Researcher: The surface this nanobody covers is a patch of helices and adjoining loops on a carboxymuconolactone decarboxylase family protein from Thermoplasmata.

The target sequence is: MKKDPEQQEEMERRLAEEEKIVGHVPVVHQILSDRPDMLLPNLDVSESMFAGEKVLPHKVKHLIALGAAVAGGSPYCIRAQMENAKMFGATEDEVLEALQIACYMGMTRGQSISFRVFADVFGKEYTE

The starting nanobody is: EVQLVESGGGLVQAGGSLRLSCVASGITVGGYAIAWYRQPPGNERDWVATINRERLNYADSVKGRFTVSRDNAKNTLYLQMNSLEPEDTATYYCWDYLVRIWGQGTLVTVSS

In silico complex, binder last:
Amino acid sequence: MKKDPEQQEEMERRLAEEEKIVGHVPVVHQILSDRPDMLLPNLDVSESMFAGEKVLPHKVKHLIALGAAVAGGSPYCIRAQMENAKMFGATEDEVLEALQIACYMGMTRGQSISFRVFADVFGKEYTE
Amino acid sequence: EVQLVESGGGLVQAGGSLRLSCVASGITVGGYAIAWYRQPPGNERDWVATINRERLNYADSVKGRFTVSRDNAKNTLYLQMNSLEPEDTATYYCWDYLVRIWGQGTLVTVSS
């Protein structure tokens, strides 16, 4: 597939800026850099949610992202989103509660699936 | 509301020094990347320096002359500018990478 020169140039500009500002280009962005047609929309999606003022307060956005990171089991994302939430004023108690809620959702997913299998194996009938 | 407010600009003679301040509210300075940019008259904004946690990066044109520091208690980022040259004349902005907002800028004029 031939690369669009304008996309290539724009991607290179944004990655160079990321390197200067952040001090590192994340591995995901490095891998996607062969596909500006994929990387540029990725960056735009992130900006559409996190740049500037939107509907949700920034603290809330990052607590939501933290919960999703917990569910996905990514220590890197958990740390990043916890630090972001703290930057926007999330307290220790708020973060801990968000972690507990996220973990609880994982627990109930396991119960919902496994208990139905349990009922089936042991010939128990319950109404939905 | 996240807000960045720059101050400390002014008129200074070549070879002189200035210290710029960027006071943040709604976000804690130093948790993620925050940068200084400058816009010379009639030109585009140029990156000057970044602090990301403990990592500092500087543009080649300012290395050795400019120093970034922060005061977490005041939620303030500083740009110490020494050995100023007329080419340093610009409006200086701070910019937060996570929120992607700019301050209103502070004008620095370096006369020869």

How do they meet?

Modeller: Every structure and binding verdict here comes from computation, not experiment. Numbering runs sequentially along each chain, without an antibody scheme. The binder's CDR1 loop lies against target Met87 and Phe88, while CDR2 and nearby framework residues cover target Lys20 to Gly23. CDR3 spans both patches and reaches target Glu47 and Gly52.

Researcher: What does R53Y/L98P do? Binder Arg53 forms a salt bridge with target Glu83, and binder Leu98 rests on target Asn84 and Phe88.

Modeller: The design ranks worse than the start and has no reliable predicted placement. Losing the charge pair or constraining CDR3 with proline could be responsible.

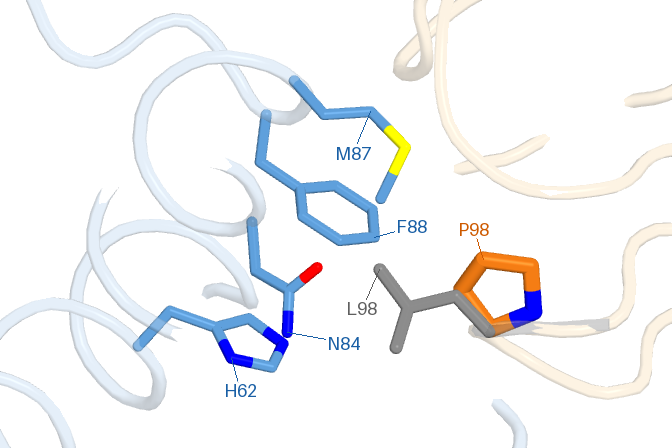
L98P near target Asn84, Met87 and Phe88, with the old side chain gray, the new one orange and target residues blue. The close-ups each come from a single predicted structure, whose polar contacts are dashed; the description keeps to bonds found in a majority of the models.

Researcher: And G26A/G31S? These CDR1 glycines just graze target Phe88 and Met87, respectively.

Modeller: The predicted effect is negative, so the start remains the running best. The binding position becomes uncertain, perhaps because the loop needs glycine's flexibility at one site or both.

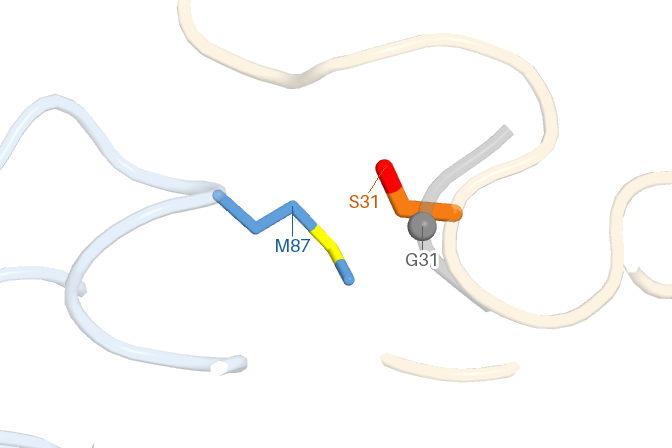
G31S beside target Met87.

Researcher: What about Y32D/V99T? Binder Tyr32 touches target Val22 and Met87. Binder Val99 contacts target Gly52, His58 and Phe88, with a backbone hydrogen bond to that glycine.

Modeller: It ranks better and becomes the running best. Binder Asp32 retains only the methionine contact, while Thr99 keeps the backbone bond and both ring contacts. Binder Ile101 gains target Gly52 and Glu53. Target Glu17 trades a hydrogen bond with binder Tyr37 for a salt bridge with binder Arg100, which loses its packing against target Glu47. CDR3 may settle more favorably, but neither mutation can take the credit alone.

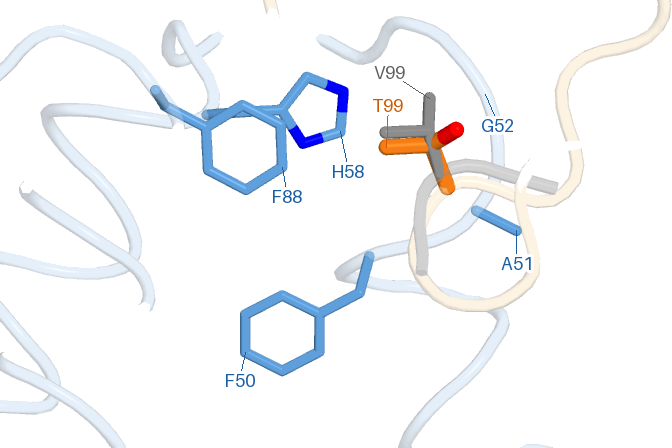
V99T among target Gly52, His58 and Phe88.

Researcher: How does T28D/N52W fare? Binder Thr28 lies against target Met87 and hydrogen-bonds to its backbone, while binder Asn52 bonds to the backbone of target Val22.

Modeller: It ranks far lower than the running best, with no dependable arrangement. Aspartate cannot donate threonine's side-chain hydrogen bond, and tryptophan may be too large to replace asparagine.

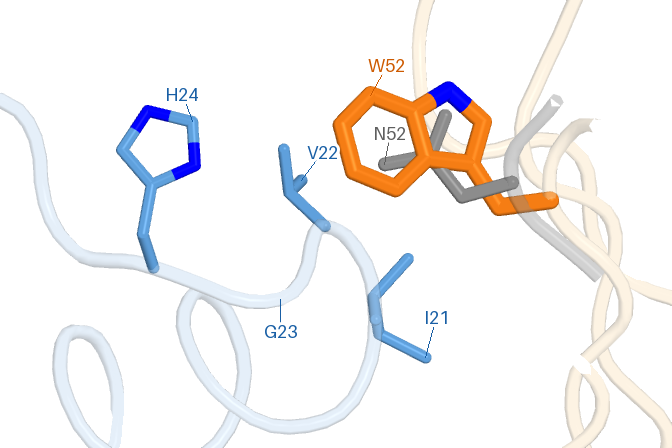
N52W near target Ile21, Val22 and Gly23.

Researcher: And T99S alone? Binder Thr99 sits against target His58 and Phe88 and bonds to target Gly52.

Modeller: That is expected to hurt. Serine keeps those contacts, and binder Leu98 gains target Met87, but the links from binder Val2 to target Glu53 and binder Arg100 to target Glu17 disappear. Threonine's methyl group may help position the loop.

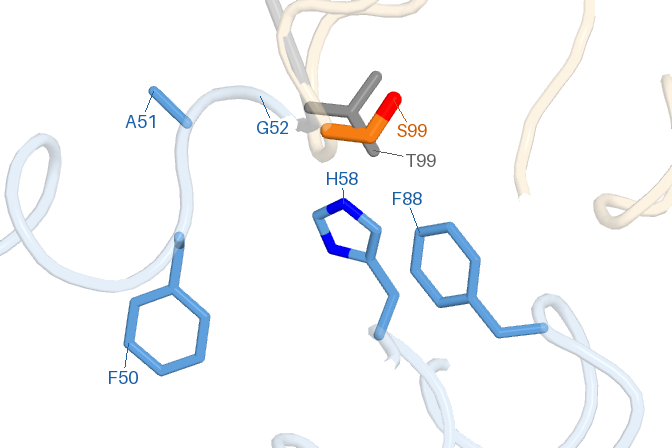
T99S among target Gly52, His58 and Phe88.

Researcher: What happens with G31L, where the binder's glycine only brushes target Met87?

Modeller: The design ranks lower. Binder Leu31 and Leu98 both now press against that methionine, so the contacts do not explain the decline.

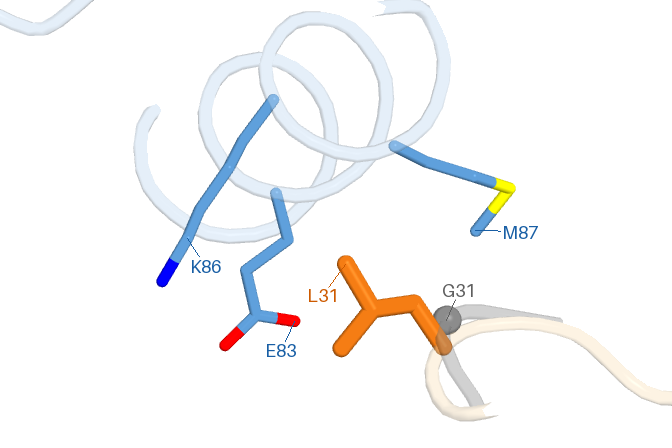
G31L near target Glu83, Lys86 and Met87.

Researcher: How about T28L/T99V? These binder threonines meet target Met87 and the target's Gly52, His58 and Phe88 cluster, respectively.

Modeller: Its predicted effect is negative. Binder Leu28 keeps the packing and backbone bond but loses the side-chain hydrogen bond. Binder Val99 and Arg100 regain packing against target Gly52 and Glu47, respectively, while binder Ile101 loses target Glu53. Either missing hydroxyl could matter.

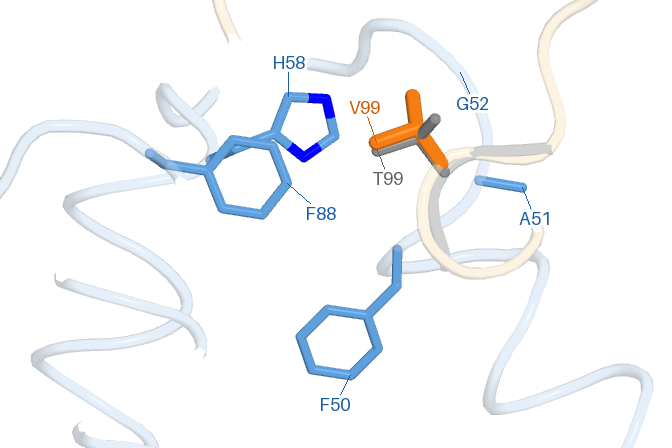
T99V among target Gly52, His58 and Phe88.

Researcher: And G31R, replacing the binder glycine at the edge of target Met87?

Modeller: It ranks worse, although arginine lies against the methionine. Since the serine and leucine designs also fall behind, glycine may allow a backbone shape worth more than added contact.

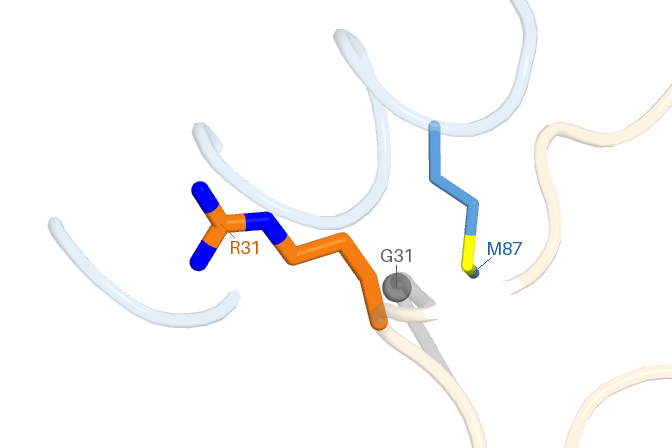
G31R beside target Met87.

Researcher: What of Y97I/R100D? Binder Tyr97 covers target Ile21 and Val22. Binder Arg100 touches target Ala51 and forms salt bridges with target Glu17 and Glu47.

Modeller: This pair is expected to hurt greatly, and no trustworthy complex emerges. Aspartate would plausibly repel the glutamates, while isoleucine gives up a broad aromatic face.

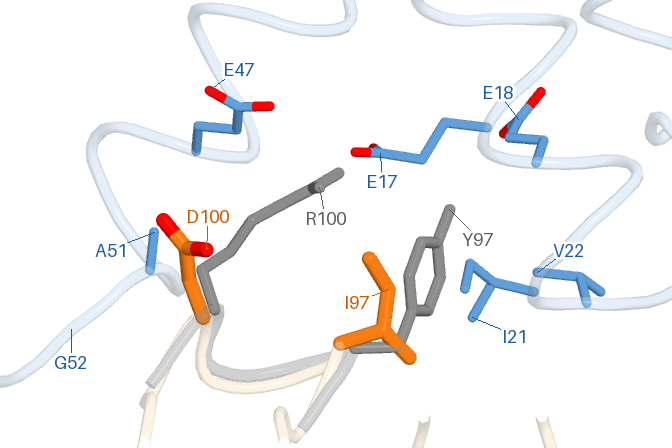
Y97I/R100D laid onto the earlier design's pose, near target Glu17, Ile21, Val22 and Glu47.

Researcher: And Y97F/R100Y, changing the same binder residues at those hydrophobic and acidic contacts?

Modeller: The design ranks far worse, with its placement unresolved. Keeping a ring at binder position 97 is not enough. Both designs remove binder Arg100, which suggests its charge matters, though neither isolates it.

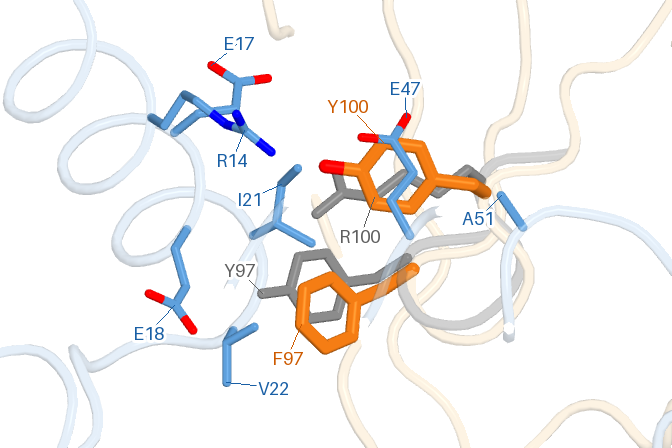
Y97F/R100Y near target Glu17, Ile21, Val22 and Glu47.

Researcher: What does T99R do to the binder threonine tucked against target His58 and Phe88?

Modeller: The predicted effect is strongly negative. The binder cannot be placed reliably, probably because a long, charged side chain does not fit this compact site.

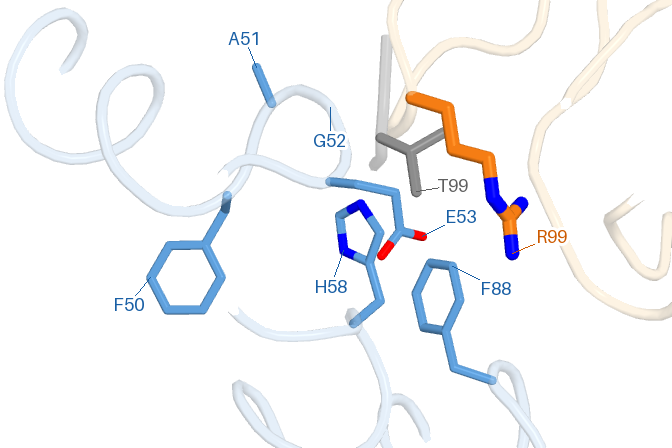
T99R among target Gly52, Glu53, His58 and Phe88.

Researcher: How does G26T/N52Q compare? Binder Gly26 skims target Phe88, and binder Asn52 bonds to the backbone of target Val22.

Modeller: It ranks far lower, without a convincing binding geometry. Glutamine's extra length may misplace the hydrogen bond, or threonine may strain CDR1.

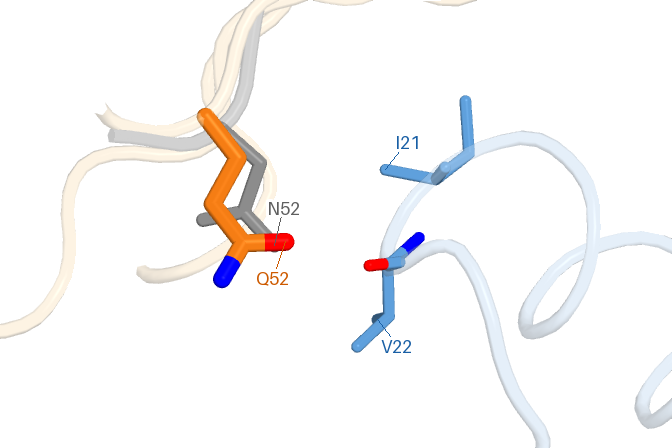
N52Q laid onto the earlier design's pose, beside target Ile21 and Val22.

Researcher: And R55Y? In the running best, Arg55 of the binder's CDR2 hydrogen-bonds to the backbone of target Val22.

Modeller: This mutation is expected to help, and it joins Y32D/V99T in the running best. Tyrosine bonds to the backbones of target Glu19 and Lys20 and lies across target Lys20, Val22 and Gly23. A ring tipped with a hydroxyl seems well suited to this helix end, covering its surface while reaching exposed backbone groups.

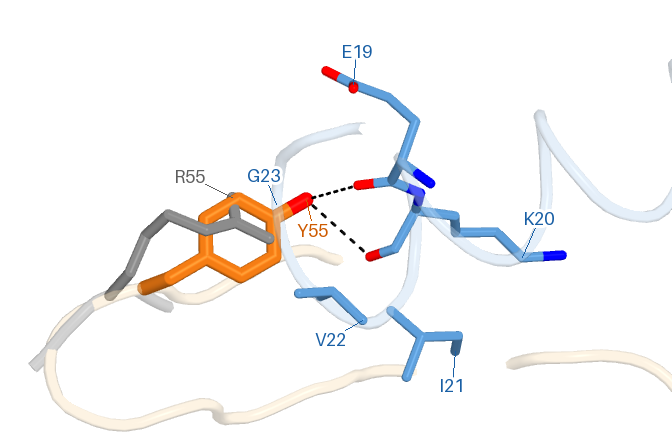
R55Y against target Glu19 through Gly23.

Researcher: What about W95K/L98V in CDR3? Binder Trp95 contacts target Ile21, and binder Leu98 contacts target Phe88.

Modeller: That design ranks far worse. Lysine forms a salt bridge with target Glu17, and valine touches target Met87 and Phe88, but binder Asn57 loses its bond to target Lys20. The new charge pair may not repay the lost aromatic packing, though the shorter valine could also contribute.

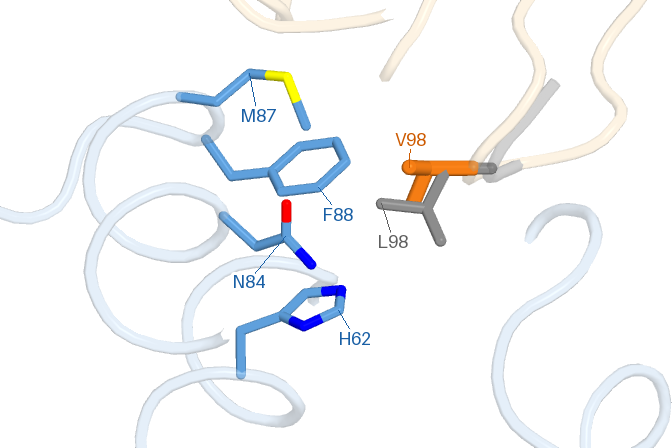
L98V near target Asn84, Met87 and Phe88.

Researcher: And T50V, where the binder's threonine leans on target Ile21?

Modeller: It ranks about the same and is not carried forward. Valine keeps the contact, and target Ile21 gains binder Tyr55 while losing binder Ala33. The similar shapes suggest that the hydroxyl is dispensable here.

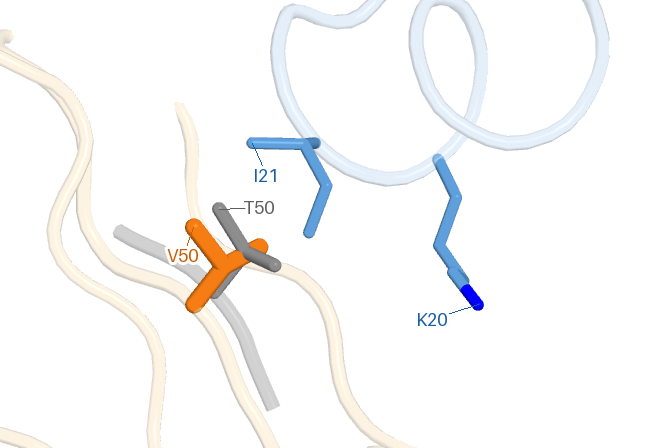
T50V beside target Lys20 and Ile21.

Researcher: What follows from N57Y? Binder Asn57 hydrogen-bonds to the backbone of target Lys20.

Modeller: It is expected to hurt badly, and the complex is too uncertain to read contacts from. Tyrosine may break that short-range bond and crowd CDR2.

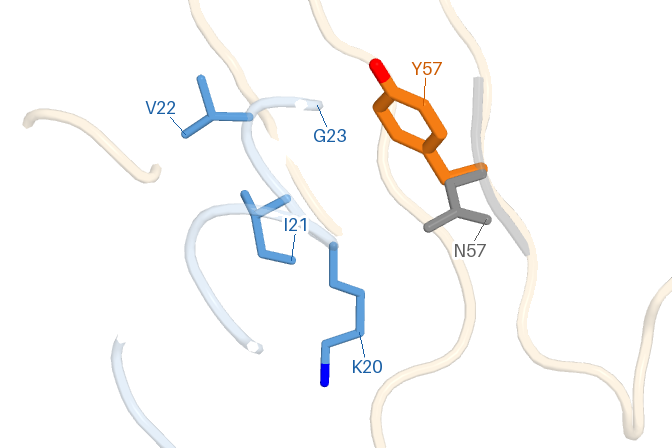
N57Y laid onto the earlier design's pose, near target Lys20 through Gly23.

Researcher: And Y97W, at the binder tyrosine covering target Ile21 and Val22?

Modeller: The design ranks higher and becomes the running best. Tryptophan keeps both contacts and adds target Glu17 and Glu18. Its larger ring probably covers more of the helix face, including the glutamates' nonpolar stems.

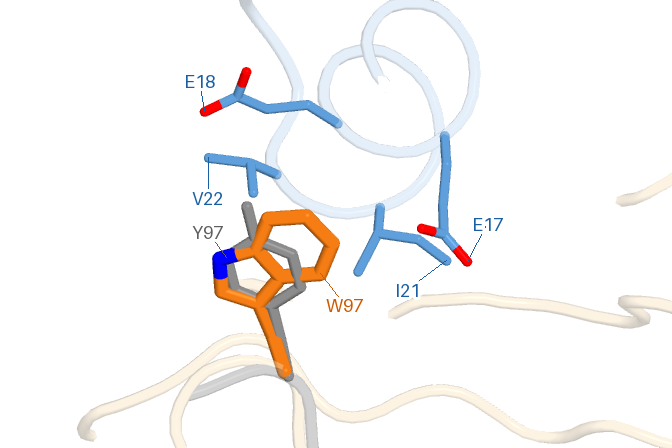
Y97W against target Glu17, Glu18, Ile21 and Val22.

Researcher: Which design is best overall?

Modeller: The one carrying Y32D/R55Y/Y97W/V99T, which ranks far better than the start and has a confidently predicted interface.

Its sequence is: EVQLVESGGGLVQAGGSLRLSCVASGITVGGDAIAWYRQPPGNERDWVATINREYLNYADSVKGRFTVSRDNAKNTLYLQMNSLEPEDTATYYCWDWLTRIWGQGTLVTVSS

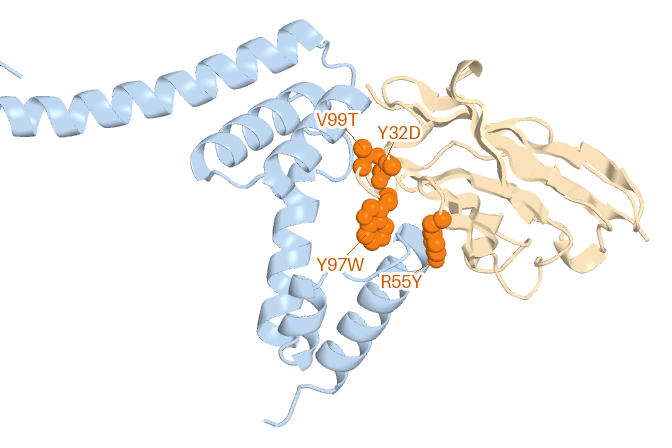
The whole final complex, with the target pale blue, the binder pale orange and the side chains changed from the start as orange spheres.

Researcher: So what does this target want from a binder?

Modeller: The predictions favor broad aromatic cover from target Glu17 to Gly23. Binder Tyr55 and Trp97 have the clearest support, each from a single mutation, while binder Trp47 and Trp95 also enclose target Ile21. Short hydrogen-bonding side chains seem to suit binder positions 52 and 57, and position 50 accepts threonine or valine.

Around target Met87 and Phe88, the favored binder keeps hydrophobic Ile27 and Leu98 and hydrogen-bonding Thr28, with Asp32 and compact Thr99 adopted as a pair. Binder Arg53 and Arg100 complement target Glu83 and Glu47, although their value is inferred only from paired mutations.

In the binder, the predictions argue against replacing Gly31, putting serine or arginine at 99, or putting tyrosine at 57. Less directly, they discourage enlarging Gly26 or Asn52, trading Trp95 for a charge, and removing the positive charge at 100.